The target is large ribosomal subunit protein bL21 from the Microgenomates group, possibly a single domain of it: MKYAVMAISGSQYLVEESKQYTVDRLKAKEGDKLNSNQVLLIVDDKSVKIGQPLVKDAKIEYKVIKHYKGKKLRVFTYKAKSRYRRRIGFRPYLTDIQILKISTATKAKK

The starting antibody Fv, with heavy (H:) and light (L:) chains each numbered sequentially and unprefixed residues belonging to the target, is: VH: EVQLQQSGAELVKPGASVKLSCTASGFGITYQLIHWVKQRPEQGLEWIGRILPAYNLIKYDPKFQGKATITADTSSNAAYLQLSSLTSEDTAVYFCARNEDARLYWGQGTLVTVSS VL: DIVLTQSPASLAVSLGQRATISCRASESLVDEGEKDLHWYQQKPGQPPKLLIYRASNLESGIPTRFSGSGSRTDFTLTINPVEADDVATYYCQQSKSSPWAFGGGTKLEIK

Computed backbone of the complex, before any changes:
């Protein structure tokens, strides 16, 4: 089982293979499979590889699942109108991704 | 000198909890895998689990889920093993070990004796 | 879960002779071209000490009379010649997948 810290959409995420994550909106199309080399750390059952700042020859393959706007945020207060108006209509733009594979190049194949 | 120093022996009552410490010197634990291993008297070695302190990534052998809790404190450069609801089956020496590319380098062990 | 079976459980060997300890895994221990099997020595009252890593690599500071070999599921630790300082219990350990597993141990004695 592998975990990695990846940088994507301006943030860092601790991810593992086959899991889905919600990130800030990406420009890629739904269904796209993409690779990222923005890998800061990889950990598995036997080792930790720390990037300096990136882990050498690392990549994360992921699939874009869907794009959407997040839920509206509502804040209740004893003076609801003033607080409610300040919060009304806020919805973040989001993308769900699925991590397919976390890998590094091994030293010269065999 | 790279070392793991474990806390002293414990004599505890059934049903209680105990928290064992493993303090590193000569290296920082933040980005190191620290393992815990149990050895009952005159028996073999059982892997309990391990932690990566930087991201609090913890893995347990399923048979220790609910019995063992692994934590770490990077400011004190120490890892901890807490054992709950102690029984005679928990009487053992508990080792911590640092992991260097799957190679284990062990602390001296802590004897826990569960006795009424 | 990977099971490691060591044999024999105990072994009595005369000084100067060869000791051979076997470790068999329930599945292949090859991972990315490496054999994820290690050997440890444990003397009474002491923590385990690494002897051999990744099947055949001698740990720094360990005498060359210790050696390891094996492939996929069948691994061997050899001590030749056996010396008095070798009285201990020997464990194999796999690091291919969690939960990590140890063999049941082999107790070496001098006749």
């Amino acid at each position: 089982m592998k975990y990695a810290v990846m940088a994507i959409s301006g943030s860092q995420y601790l991810v593992e293979e086959s899991k889905q994550y919600t990130v800030d909106r990406l420009k890629a199309k739904e269904g796209d499979k993409l690779n990222s080399n923005q890998v800061l750390l990889i950990v598995d059952d036997k080792s930790v590889k720390i990037g300096q700042p990136l882990v050498k020859d690392a990549k994360i393959e992921y699939k874009v699942i869907k794009h959407y706007k997040g839920k509206k945020l509502r804040v209740f207060t004893y003076k609801a109108k003033s607080r409610y108006r300040r919060r009304i209509g806020f919805r973040p733009y989001l993308t769900d991704i699925q991590i397919l594979k976390i890998s590094t190049a091994t030293k010269a194949k065999k | 000198e790279v070392q793991l120093q474990q806390s002293g022996a414990e004599l505890v009552k059934p049903g209680a909890s105990v928290k064992l410490s493993c303090t590193a010197s000569g290296f920082g634990i933040t980005y190191q895998l620290i393992h815990w291993v149990k050895q009952r008297p005159e028996q073999g070695l059982e892997w309990i689990g391990r932690i990566l302190p930087a991201y609090n990534l913890i893995k347990y052998d399923p048979k220790f889920q609910g019995k063992a809790t692994i934590t770490a404190d990077t400011s004190s450069n120490a890892a901890y093993l807490q054992l709950s609801s102690l029984t005679s089956e928990d009487t053992a020496v508990y080792f911590c070990a640092r992991n260097e590319d799957a190679r284990l380098y062990w602390g001296q062990g802590t004897l826990v004796t569960v006795s009424s | 879960d990977i099971v490691l079976t060591q044999s024999p459980a105990s072994l009595a060997v005369s000084l100067g002779q060869r000791a051979t300890i076997s470790c068999r895994a329930s599945e292949s221990l090859v991972d990315e071209g490496e054999k994820d099997l290690h050997w440890y020595q444990q003397k009474p009252g002491q923590p385990p000490k690494l002897l051999i890593y990744r099947a055949s690599n001698l740990e720094s500071g360990i005498p060359t009379r210790f050696s390891g070999s094996g492939s996929r599921t069948d691994f061997t630790l050899t001590i030749n010649p056996v010396e008095a300082d070798d009285v201990a219990t020997y464990y194999c350990q796999q690091s291919k997948s969690s939960p990590w597993a140890f063999g049941g141990g082999t107790k070496l004695e001098i006749k």

All structures and binding outcomes here are computed predictions, not laboratory measurements.

The first mutant has glycine in place of H:Asp101, aspartate in place of L:Glu32 and phenylalanine in place of L:Arg54. Computationally, it binds far less favorably than the starting design, which remains the baseline. Originally, L:Glu32 forms a salt bridge with Lys2, H:Asp101 grazes Lys46 and Ser47, and L:Arg54 sits near the like-charged Lys46. A shorter acid may miss Lys2, but the mutant has no reliable pose to check.

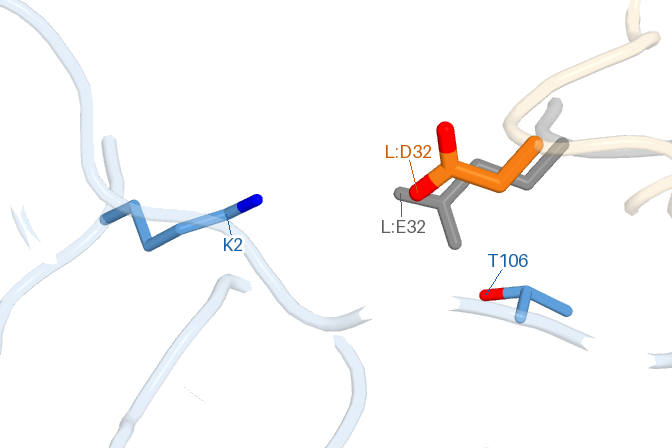
Aspartate in place of L:Glu32 near Lys2 and Thr106, with the old side chain gray, the new one orange and target residues blue. In every panel, a dashed line is a polar contact in that particular model; the text goes by what most predictions agree on, which may be fewer bonds.

With serine in place of H:Ala102, tyrosine in place of L:Glu32 and leucine in place of L:Trp100, predicted binding is far looser. In the baseline, H:Ala102 and L:Trp100 both rest against Lys46, and the alanine also makes a backbone-to-backbone hydrogen bond with it. Disturbing this enclosure may be costly, though the new pose is too uncertain to tell.

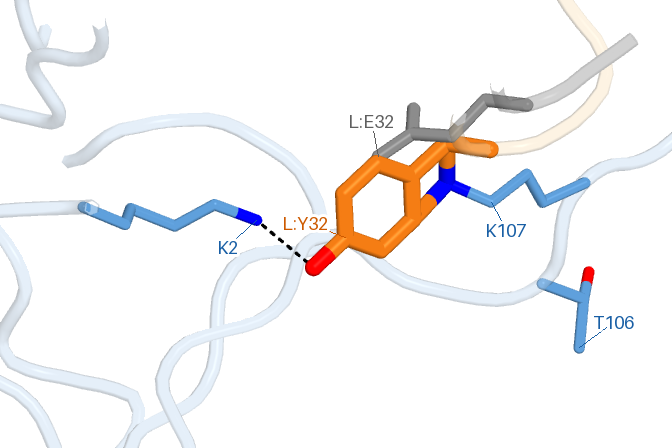
Tyrosine in place of L:Glu32, with Lys2, Thr106 and Lys107.

Given leucine in place of both H:Tyr55 and L:Ser98, the modelled grip tightens. In CDR-H2, the tyrosine's packing on Val5 and Leu41 becomes light contact with Val5, Leu14, Leu41 and Val43. In CDR-L3, hydrogen bonding to Asp45 gives way to packing against it. Nonpolar contact may serve better here, though neither edit is tested alone. Both enter the baseline.

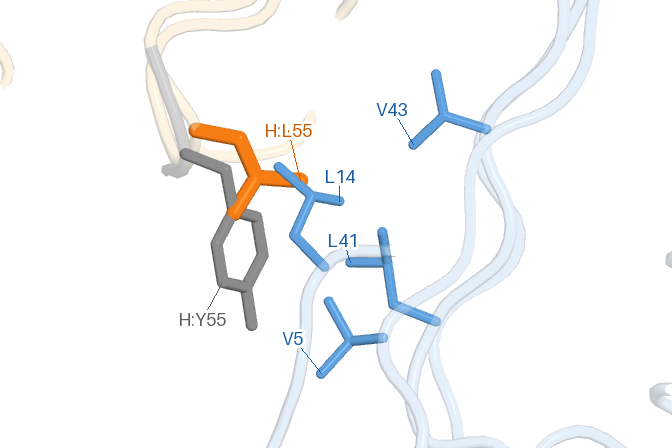
Leucine in place of H:Tyr55, with Val5, Leu14, Leu41 and Val43.

With phenylalanine in place of H:Leu55, leucine in place of L:Ser95 and aspartate in place of L:Ser97, the predicted hold is stronger. The ring settles against Val5, Leu14 and Leu41, plausibly filling this hydrophobic strand surface better than leucine. L:Leu95 packs against Lys46 as L:Asp36 stops doing so, while L:97 has no lasting contact before or after. All three edits are kept.

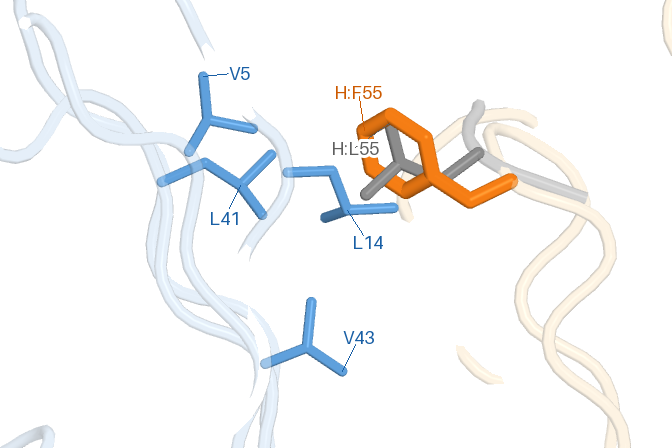
Phenylalanine in place of H:Leu55, with Val5, Leu14, Leu41 and Val43.

Next come phenylalanine in place of H:Leu52, leucine in place of H:Asn99 and serine in place of H:Asp101. Computed binding is comparable to the baseline, which stays. H:Phe52 adds Leu41 to its contacts with Val43 and Val48, but H:Leu99 trades a hydrogen bond to the Lys46 backbone for packing. H:Ser101 only brushes Lys46. Gains and losses may cancel.

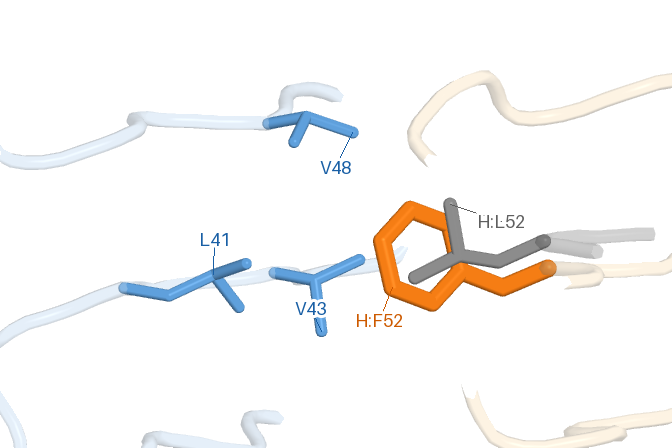
Phenylalanine in place of H:Leu52, with Leu41, Val43 and Val48.

With lysine in place of H:Arg50, phenylalanine in place of H:Leu52 and serine in place of L:Gly33, the binder is predicted to bind more tightly. The lysine keeps arginine's salt bridge to Asp45, adds a hydrogen bond to its backbone and lies against Met1, which H:Leu57 now also reaches. H:Phe52 again gains Leu41, while L:33 loses a faint touch on Lys107 and L:Leu95 eases off Lys46. The CDR-H2 pair probably supplies the gain, and all three edits join the baseline.

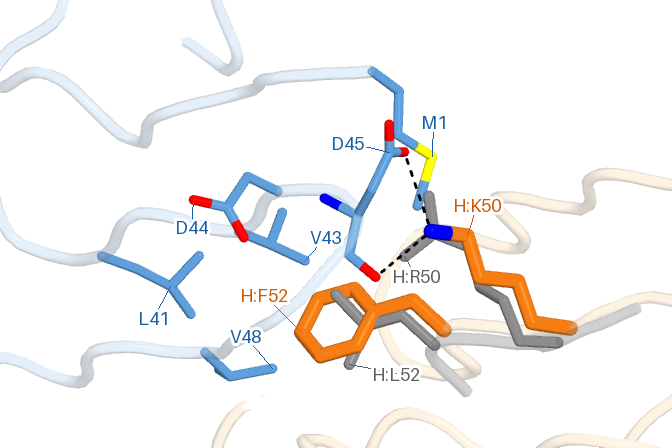
Phenylalanine in place of H:Leu52 and lysine in place of H:Arg50, with Met1, Leu41, Val43, Asp45 and Val48.

With glycine in place of H:Phe52, tyrosine in place of H:Leu57 and phenylalanine in place of L:Leu95, the modelled grip loosens greatly. No dependable pose emerges. Glycine cannot cover Leu41, Val43 and Val48, and the larger rings may fit poorly beside Met1 and Tyr3 or near Lys46.

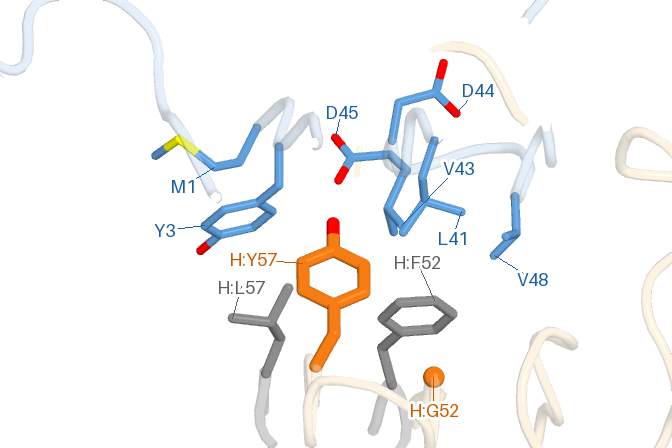
Tyrosine in place of H:Leu57 and glycine in place of H:Phe52, with Met1, Tyr3, Leu41, Val43 and Val48.

With lysine in place of H:Ala102, tyrosine in place of L:Glu32 and glutamate in place of L:Asp36, the predicted hold is far weaker. H:Lys102 still touches Lys46 but loses the backbone hydrogen bond. L:Glu36 loses the salt bridge despite keeping the charge, suggesting that length matters. H:Lys50 also releases the Asp45 backbone. L:32 has no stable contact in either design.

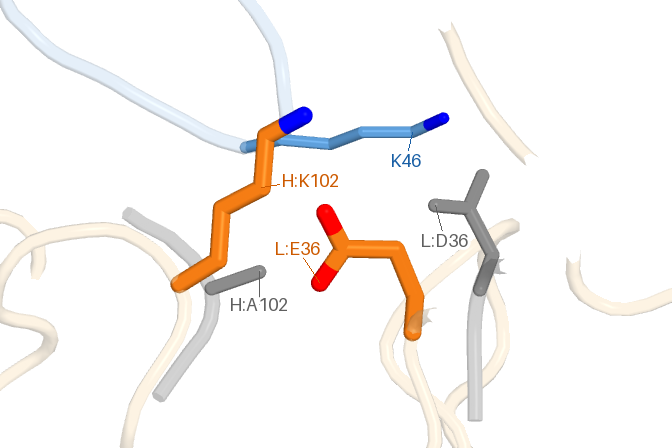
Lysine in place of H:Ala102 and glutamate in place of L:Asp36, with Lys46.

The mutant with glutamate in place of H:Asn99, threonine in place of L:Leu95 and arginine in place of L:Trp100 computes far less favorably than the baseline. Its pose is unresolved. All three original residues border Lys46. Glutamate lacks asparagine's hydrogen-bond donor, and arginine brings a like charge where a ring lay, so either could contribute.

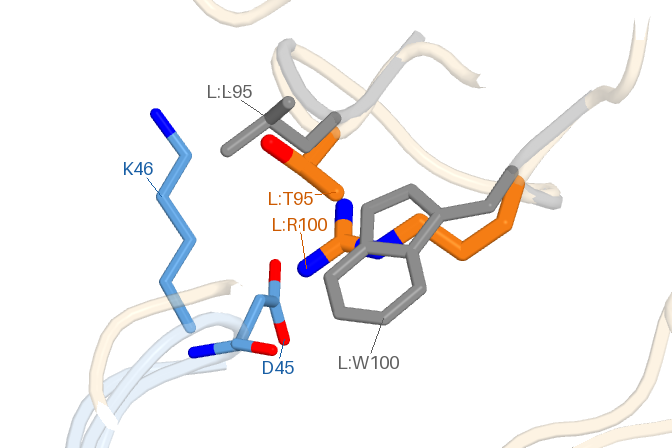
Arginine in place of L:Trp100 and threonine in place of L:Leu95, laid onto the baseline pose, with Asp45 and Lys46.

With phenylalanine in place of H:Tyr31, leucine in place of H:Asn99 and serine in place of L:Leu95, predicted binding is looser. H:Phe31 preserves the packing on Leu41 and Ile50, and L:95 still only skims Lys46. Hydrogen bonds from H:99 to Lys46 and from H:Lys50 to Asp45 disappear. These losses may matter, although H:Leu99 was tolerated alongside different edits earlier.

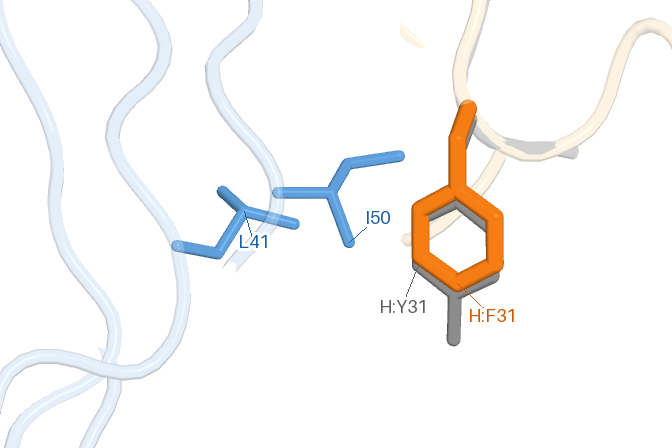
Phenylalanine in place of H:Tyr31, with Leu41 and Ile50.

Given threonine in place of H:Leu33, methionine in place of H:Lys50 and asparagine in place of L:Asp36, the computed grip loosens. The binder adopts a different pose, with H:33 moving from Ser47 and Val48 to Ile50, and H:Met50 resting on Val48. Their salt bridges to Asp45 and Lys46 gone, H:50 and L:36 may no longer hold the target loop in register.

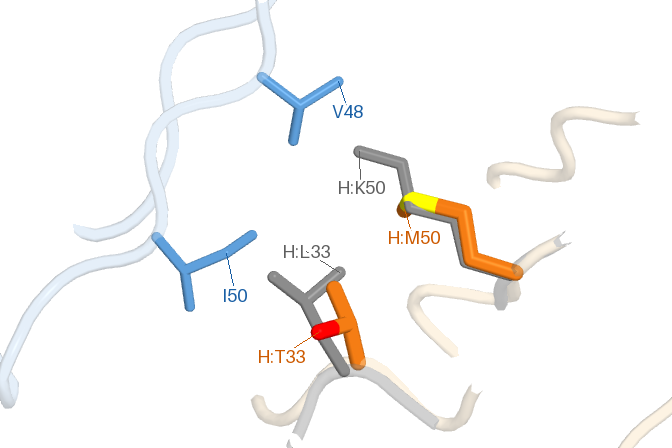
Threonine in place of H:Leu33 and methionine in place of H:Lys50, with Val48 and Ile50 and the old binder laid onto the new pose.

With arginine in place of H:Phe52, isoleucine in place of H:Leu57 and glutamate in place of L:Asp36, the predicted hold is much weaker. No trustworthy pose shows why. A charge probably suits Leu41, Val43 and Val48 poorly, but the residues meeting Met1, Tyr3 and Lys46 change too.

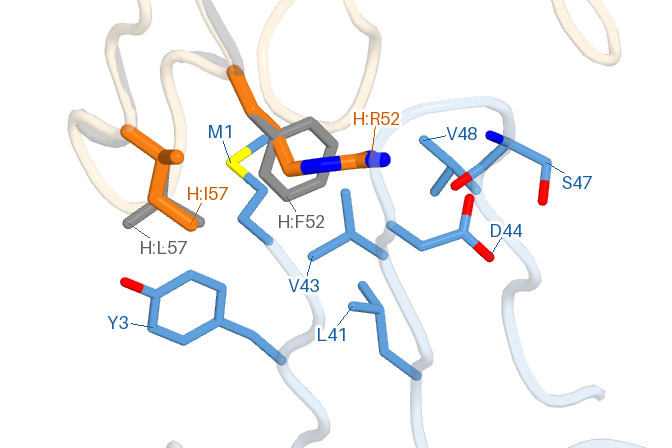
Arginine in place of H:Phe52 and isoleucine in place of H:Leu57, laid onto the baseline pose, with Met1, Tyr3, Leu41, Val43 and Val48.

Another mutant has arginine in place of H:Lys50, tyrosine in place of H:Ala102 and tryptophan in place of L:Leu95. Computationally, it binds far less favorably. Arginine retains only the Asp45 salt bridge, and H:Tyr102 loses both its hydrogen bond and its packing with Lys46. L:Trp95 gains contact with Lys46, evidently without compensating. Since earlier baselines tolerated arginine, the bulky rings are likelier causes.

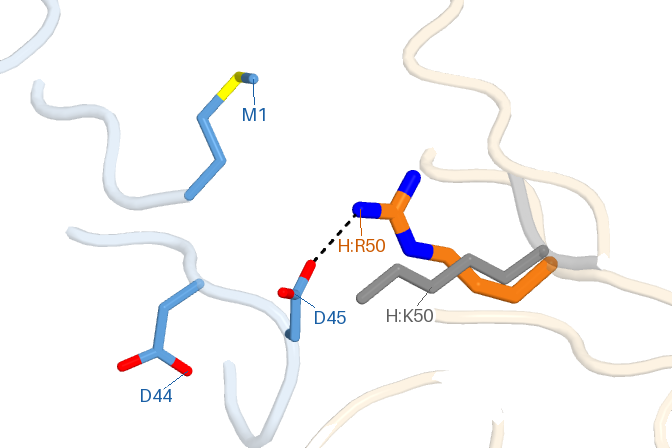
Arginine in place of H:Lys50, with Met1, Asp44 and Asp45.

With tyrosine in place of H:Phe55, proline in place of H:Ala102 and glutamate in place of L:Asp31, modelled binding is far looser. L:Glu31 keeps the Lys46 salt bridge, while H:Tyr55 retains Val5 and Leu14 but loses Leu41. Proline, which has no backbone NH, loses contact with Lys46, as L:Trp100 loses its packing there. That disruption plausibly explains much of the drop.

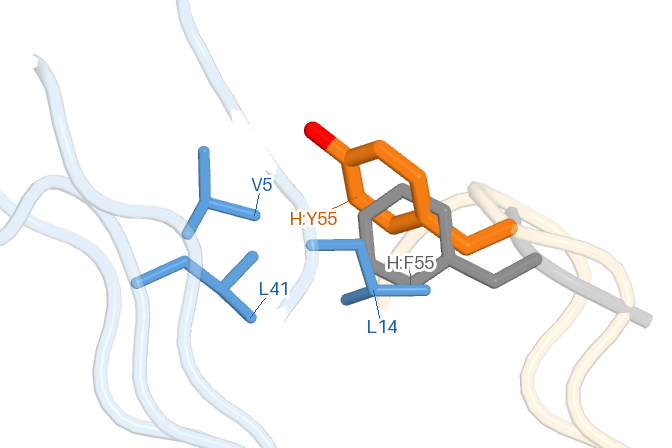
Tyrosine in place of H:Phe55, with Val5, Leu14 and Leu41.

With methionine in place of H:Tyr31, phenylalanine in place of H:Leu33 and tyrosine in place of L:Trp100, the predicted grip loosens sharply. The pose shifts. H:Met31 keeps Ile50 but loses Leu41, H:Phe33 moves to Tyr3, Val43 and Asp44, and L:Tyr100 leaves Lys46 to hydrogen-bond with Asp45. Even a new salt bridge from H:Lys59 to Glu16 apparently cannot repay the lost fit.

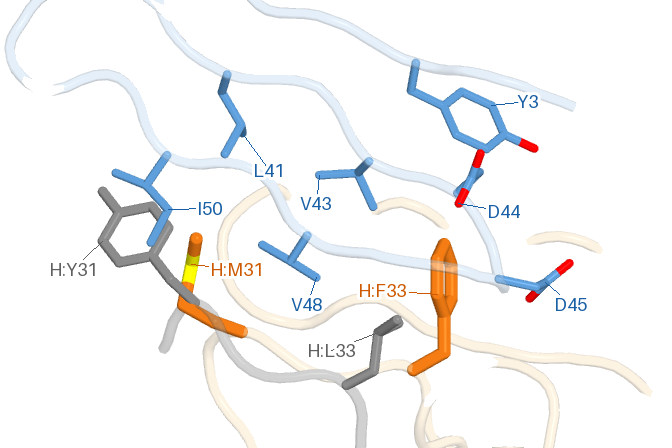
Phenylalanine in place of H:Leu33 and methionine in place of H:Tyr31, with Tyr3, Leu41, Val43, Asp44, Val48 and Ile50.

With valine in place of H:Phe55 and alanine in place of L:Lys96, the computed hold is far weaker. Valine reaches only Leu14, and the neighboring contacts of H:Tyr31 with Leu41 and H:Leu57 with Met1 lapse. Because L:Lys96 only grazed Lys46, the underfilled hydrophobic patch is the likelier cause.

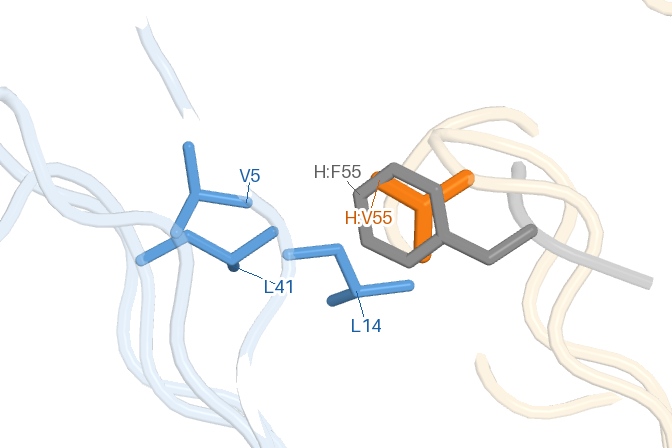
Valine in place of H:Phe55, with Val5, Leu14 and Leu41.

The best design overall is the sixth mutant, carrying H:Lys50, H:Phe52, H:Phe55, L:Ser33, L:Leu95, L:Asp97 and L:Leu98. It is predicted to bind far better than the start, with moderate confidence in its interface.

Its sequence is: VH: EVQLQQSGAELVKPGASVKLSCTASGFGITYQLIHWVKQRPEQGLEWIGKIFPAFNLIKYDPKFQGKATITADTSSNAAYLQLSSLTSEDTAVYFCARNEDARLYWGQGTLVTVSS VL: DIVLTQSPASLAVSLGQRATISCRASESLVDESEKDLHWYQQKPGQPPKLLIYRASNLESGIPTRFSGSGSRTDFTLTINPVEADDVATYYCQQLKDLPWAFGGGTKLEIK

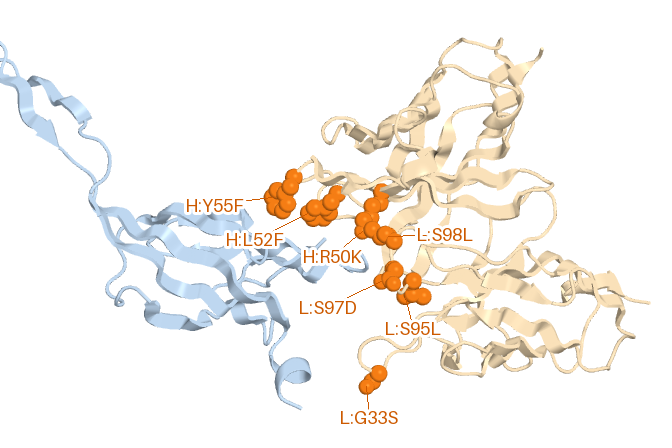
The final complex, with the target pale blue, the binder pale orange and side chains that differ from the start as orange spheres.

The predictions favor broad nonpolar coverage of the target's strands: phenylalanine at H:52 over Leu41, Val43 and Val48, and at H:55 over Val5, Leu14 and Leu41. H:Tyr31, H:Leu33 and H:Leu57 extend this coverage to Ile50, Ser47, Met1 and Tyr3.

They also favor a close polar fit around the target's loop. Asp45 takes lysine at H:50, with L:Leu98 alongside. Lys46 takes acids at L:31 and L:36, the latter preferably aspartate, plus the ring of L:Trp100 and hydrogen bonds to its backbone from H:Asn99 and H:Ala102.

The predictions argue against glycine or a charge at H:52, a small side chain at H:55, replacing the alanine at H:102, and removing the loop's salt bridges. Every mutant combines edits, so these preferences for individual positions remain inferences.